# Mutating a minibinder against a DUF479 domain-containing protein

The target was a DUF479 domain-containing protein from Gammaproteobacteria.

Target sequence: MNFLAHLWLAEQTKTSFAGAILGDIARGADLSAYPDDIAHGIRLHRMVDATTDRHPLSVAARVRFGQGRRRYAGIVMDLVCDHILANDWKKFSDEALPDFCLRASIDIEQAAPWFLHAGGRAIEAQGFSKLLISYAGPAGIEYAISRTANRMRDPLPLIDAAKGWEAVAEEFRADLPVLLADLKRVELP

Starting binder, the first template: MDDDDDDSEEMREIAKEVLESMEESRHSPDNVRKFKELLNTPDTFSFSKFFFLLIMFDDDFFQ

Structure prediction before any mutation:
């Protein structure tokens, strides 16, 4: 799952948007320095990722990648999940996608002290919102793939593995609501 | 299951290459230091984490 899916799950579970994103960078099991709502969101993010990685639908989707492409299956599937969610957004929310992305991004910007505490930096709301909205179209997904690939020593293997990501998205489109329904039921002890 | 650990190691190796590039191109010393600190944690290193590090610390990412 990438950023948008974690933010949508935070909304559905009434948990912290900042916690949902901080889960990528917050360190270790001791979260007592964070506010309780942010710490809860961090733990939920980690459980969501663990549950996604072992989920039968996620495993089946990664196996469908050919042997030489399977190395990058995790990257492609993380972006594909957020693409389907953004592209089909009206099936998942009554709020318009741009309005949700901006509202979540403003909340994240306001949580800057906790991003700094985690060793990150303050997130600017307009730029982050634009990135999230861009996932709805192929241009945003291809931008994320190309910018990631161009940071690699050889960008071509990722670019080649990501060819046909739209077909992968069509194959997974019916599975995403099932996966997200299971992820909404994830409970922390 | 070791599949998540293999993906994590591959992402971490890619991130190390980015760090080397940042050190050579004289990015902000604070950004380089923070990127390095987050790269070297023992936690699982996902694509989501790597992509977030690029967003936060890689001045070339938005070019």

However plausible they look, the structures and binding effects described here were all computed, not measured.

## D4E and D7W

The candidate carrying D4E and D7W ranked about level with the template and was not kept. In the binder's first helix, both aspartates had formed salt bridges with target R62. E4 lost its bridge and stayed near the like-charged target D53, while W7 lay against R62. Tryptophan packing against arginine may have offset the lost charge pairs, or those pairs may have mattered little.

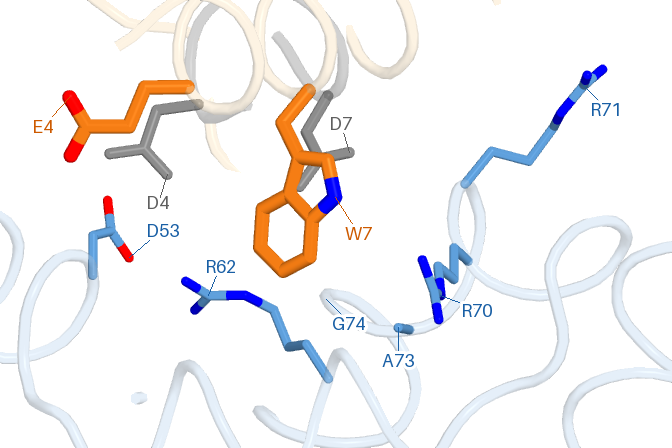
D7W and D4E are shown near target D53 and R62, with old side chains gray, new ones orange and target residues blue. Throughout, dashed lines are the polar contacts of just the one model drawn; the discussion ignores those that don't recur across predictions.

## E10A, M56R and F57V

Together, E10A, M56R and F57V were predicted to weaken binding greatly. Binder E10 had paired with target R71. In the third helix, M56 had nestled against target I25, G120, R121 and I123, with F57 also touching G120 and R121. The candidate could not be placed reliably, so its contacts were unknown. A lost salt bridge, a charge in a greasy site and a missing ring could each have contributed.

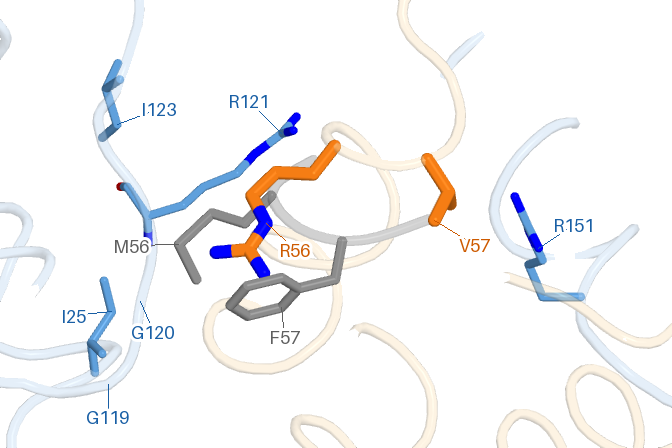
M56R and F57V are shown with target I25, G120, R121 and I123.

## I14L and M56K

With I14L and M56K, the candidate ranked far lower. Binder I14, in the first helix, had rested on target M152, and no dependable binding mode emerged after the mutations. Since leucine preserved the hydrophobic character, lysine beside target I25, I123 and the positive R121 seemed the likelier cause, though neither mutation was tested alone.

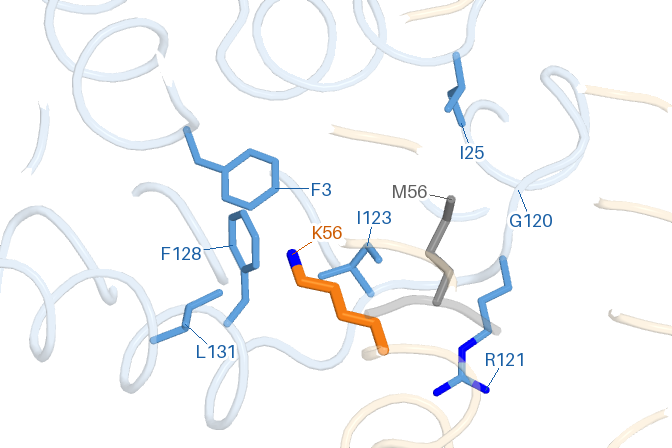
M56K is overlaid on the template's pose near target I25, R121 and I123.

## E17Y, E37Y and D58N

The combination of E17Y, E37Y and D58N was expected to hurt badly. Binder E17 had formed a salt bridge with target R153, loop residue D58 had formed one with target R151, and E37 had grazed target R27. The new complex was too uncertain to interpret, but removing three negative charges plausibly spoiled the match to this arginine-rich surface.

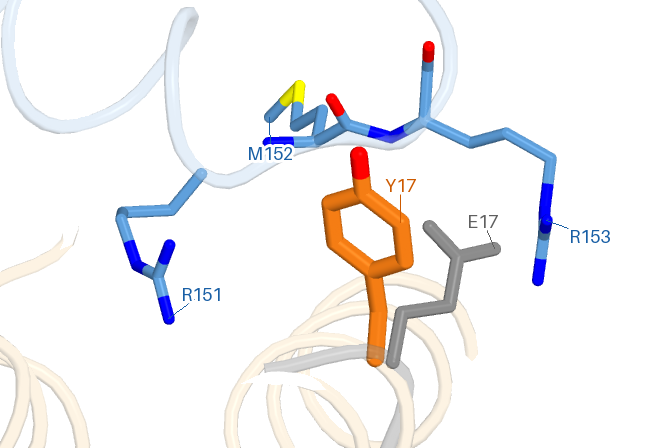
E17Y is superimposed on the template's pose beside target R151, M152 and R153.

## E20A and K34D

E20A and K34D sent the candidate far down the ranking, leaving the starting template in place. Binder E20 had only brushed target R153, and A20 found no consistent partner. K34, in the second helix, had hydrogen-bonded to the backbone of target G120, whereas D34 scarcely reached G119. Unlike lysine, aspartate cannot normally donate a hydrogen bond to a backbone carbonyl, which may explain part of the drop. Binder E17 also lost its bridge to target R153, and binder I55 its contact with target L131.

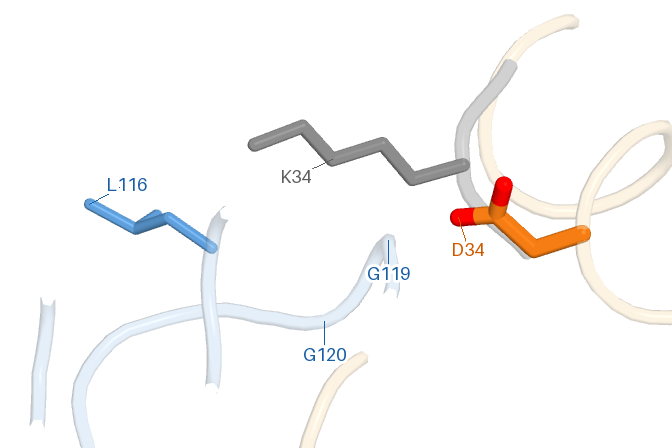
K34D is shown beside target L116, G119 and G120.

## T41S and F62L

The candidate with T41S and F62L ranked higher and became the template. Both mutations sat in binder loops. S41 touched target R27 as threonine had, while L62 kept a glancing contact with target Y143 and lost one with R147. Elsewhere, binder L38 and D43 gained packing against target R27, and D43 hydrogen-bonded to the backbone of target G28, although binder I55 left target L131. The mutated residues' own contacts explained little, so the benefit may have come from their neighbors settling differently.

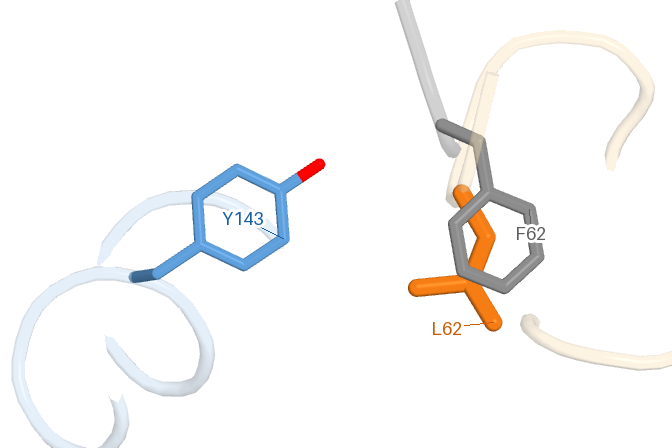
F62L is shown next to target Y143.

## F51Y and L62M

Adding F51Y and L62M left predicted binding essentially unchanged, and neither was carried forward. In the third helix, Y51 retained the phenylalanine's contacts with target F3, L131 and A144, suggesting room for a hydroxyl on the ring. M62 leaned on target R147, while binder F61 lost a backbone hydrogen bond to target Y143.

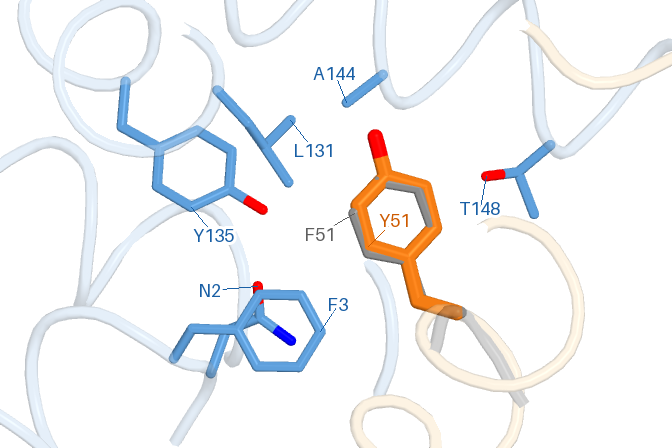
F51Y is shown among target F3, L131, Y135 and A144.

## F51H and D58Q

The F51H and D58Q candidate was predicted to bind much more weakly. H51 still touched target F3 and made hydrogen bonds to N2 and R147, but gave up L131 and A144. Q58 replaced the salt bridge to target R151 with a hydrogen bond. The new polar contacts apparently could not make up for losing a larger hydrophobic ring, a charge pair, or both.

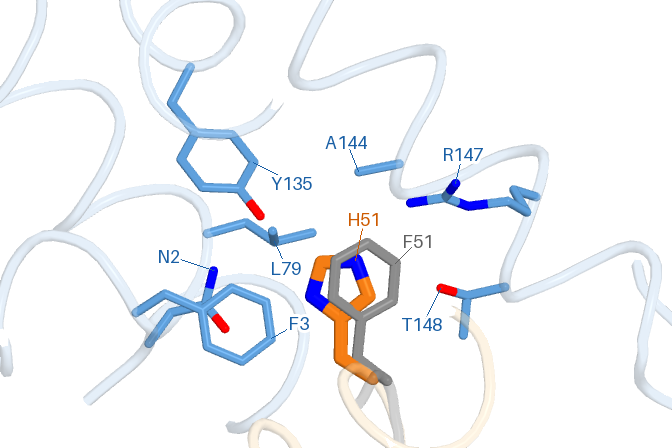
F51H is shown with target N2, F3, A144 and R147.

## E10K, K49F and F61L

A far lower ranking followed E10K, K49F and F61L. In the template, binder E10 had paired with target R71, K49 had lain against target D24, and F61 had packed against target R147 and R151. No trustworthy arrangement was found for the candidate. Charge reversal near R71 was one plausible problem, as were removing a positive residue beside D24 and taking a ring away from the arginines.

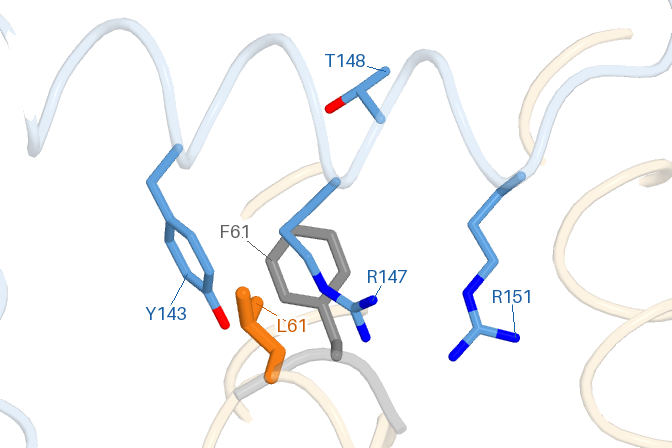
F61L is shown near target Y143, R147 and R151.

## D7E, L38I and L53S

With D7E, L38I and L53S, the binder was predicted to bind more tightly, and all three entered the template. The longer E7 kept the salt bridge to target R62 and added packing against D53 and R62. I38 touched target I25 and R27 just as leucine had, and S53 stayed at the fringe, near target D24 and I25.

The binder's first helix also gained contacts, from D3 to target V59, M11 to target G74 and I14 to target R71. Binder D4 no longer held its charge close to target D53, though binder S41 and D43 stopped packing against target R27. A better-seated first helix was a reasonable explanation, but no single mutation could be credited.

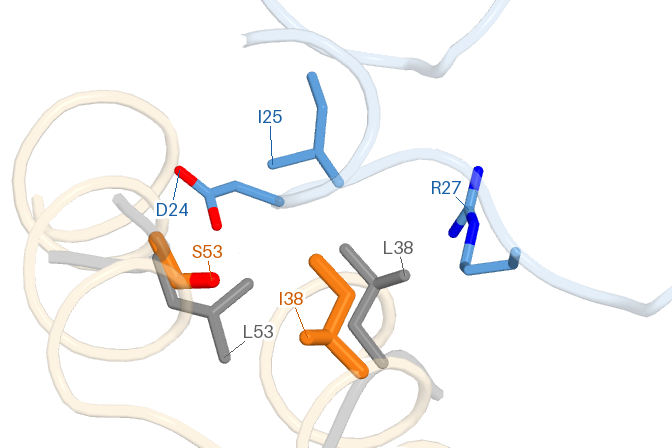
L38I and L53S are shown near target D24, I25 and R27, with the old binder overlaid on the new pose.

## F52R and S53L

Pairing F52R with the reversion S53L was expected to hurt severely. Binder F52 had sat among target F3, I21, I25, F115 and I123. R52 left most of that hydrophobic cluster and formed salt bridges with target D24, D49 and D78, while L53 pressed against D24. The binder shifted, and its E7 lost the bridge to target R62. Charged groups must shed water to pair up, so the new bridges probably repaid little of the lost aromatic packing.

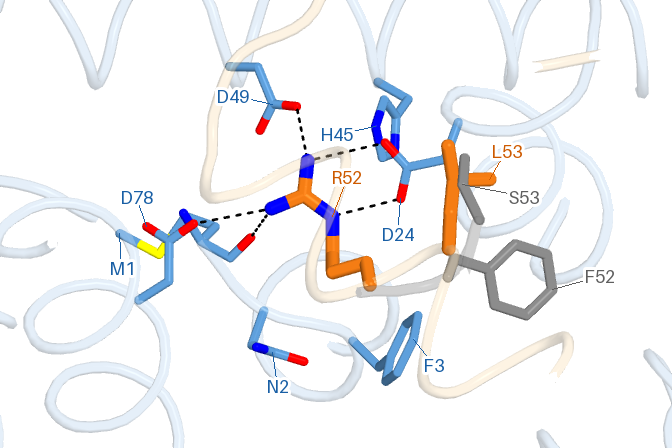
F52R and S53L are shown with target F3, D24, D49 and D78.

## E17D, I38V and F52R

The candidate combining E17D, I38V and F52R ranked far below the template. By then binder E17 was paired with target R71, and I38 lay on target I25 and R27. Shortening them could have loosened those contacts, on top of losing the ring at position 52, but the candidate's placement was too doubtful to tell.

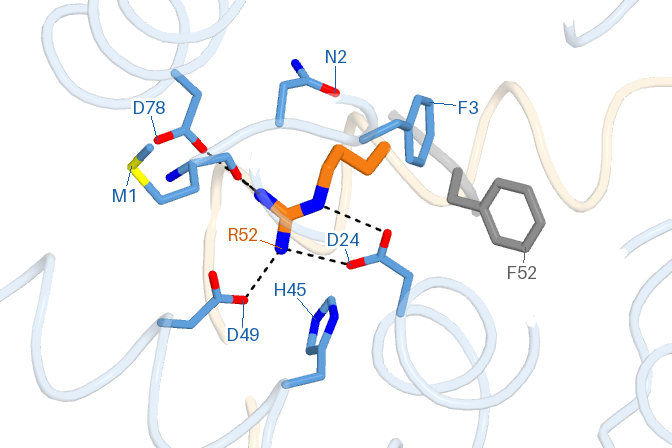
F52R is shown near target M1, N2, F3 and D24.

## F47W, F52L and Q63K

Much weaker binding was predicted for F47W, F52L and Q63K. Binder F47, in the third helix, had contacted target I75, D78, L79 and T148, whereas W47 reached only G74 and I75 in a shifted complex. L52 kept target F3, I21 and I25 but lost D24, F115 and I123. The binder's terminal residue remained peripheral. Hydrophobicity alone seemed insufficient: tryptophan may have been too bulky, leucine too small, or both.

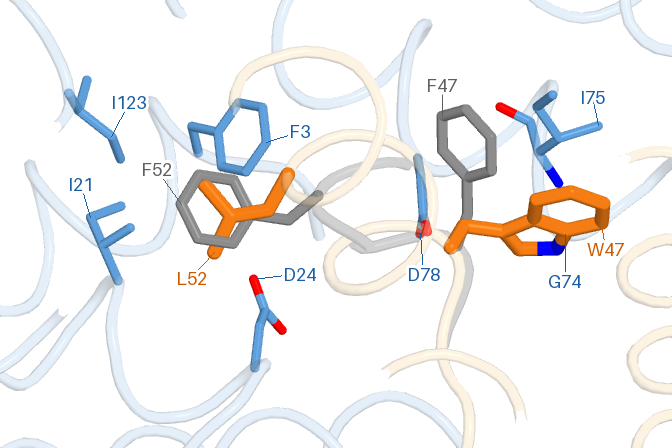
F52L and F47W are shown among target F3, I21, G74 and I75.

## H27F, F47K and F52R

H27F, F47K and F52R produced another candidate that ranked far lower. Binder loop residue H27 had only skimmed target R151, while F47 and F52 had been well packed. The model settled on no convincing complex, and placing charges at both aromatic positions was the most plausible reason.

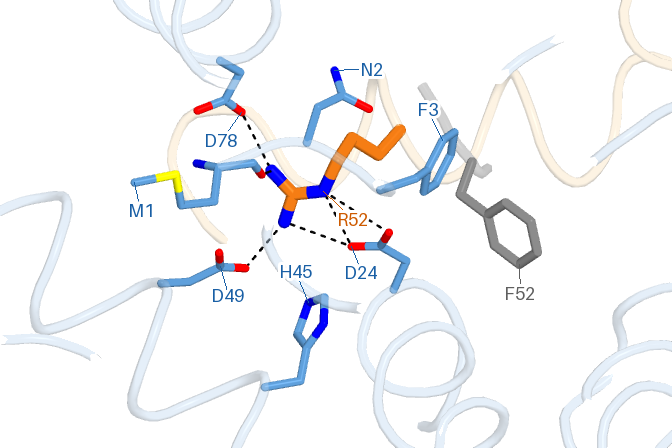
F52R is shown alongside target F3, D24, H45 and D49.

## M11A, F51A and F52R

Predicted binding fell sharply with M11A, F51A and F52R. Binder M11 had covered target G74 and I75, and F51 had met target F3 and A144. The new contacts could not be established, but two truncations and an arginine at position 52 probably removed too much nonpolar surface.

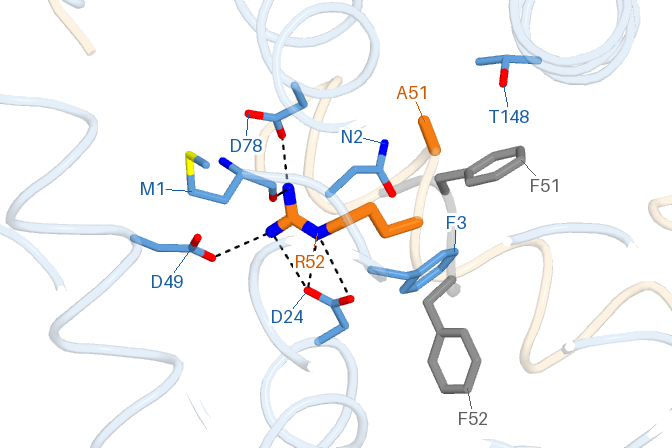
F52R and F51A are shown with target F3, D24, D78 and T148.

## The resulting design and what the target favors

The best design carried D7E, L38I, T41S, L53S and F62L. It ranked far higher than the start, and its interface was predicted with confidence.

Final sequence: MDDDDDESEEMREIAKEVLESMEESRHSPDNVRKFKEILNSPDTFSFSKFFFSLIMFDDDFLQ

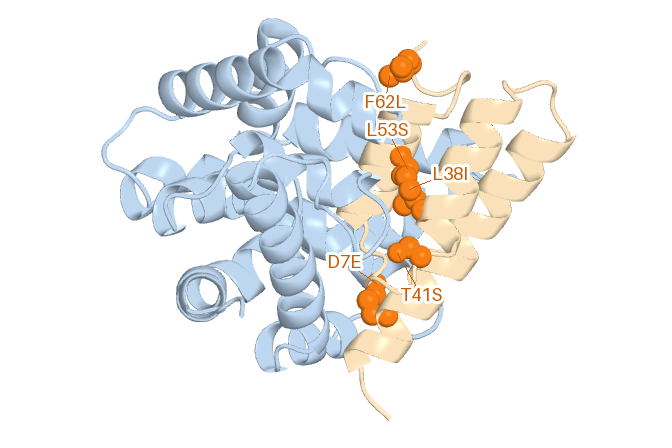
The whole final complex is shown with the target pale blue, the binder pale orange and the mutated side chains as orange spheres.

The predictions favored a hydrophobic core on the binder's third helix: phenylalanine at 47 against target I75 and L79, phenylalanine or tyrosine at 51 against target F3 and A144, phenylalanine at 52 in the cluster around target I21 and F115, and methionine at 56 beside target I123. Nonpolar binder residues M11, I14 and I38 extended that packing.

Around the core, they favored acidic binder residues facing target arginines, with E7 at R62, E10 and E17 at R71, E37 at R27 and D58 at R151, plus a hydrogen-bond donor at binder position 34. The accepted mutations were conservative or peripheral.

Candidates ranked far lower when they put a charge at binder position 47, 52 or 56, resized the rings at 47 and 52, reversed the charge of K34, or removed the acid at 10 or 58. Those mutations always came with others, so each is a predicted risk whose individual cost remains unknown.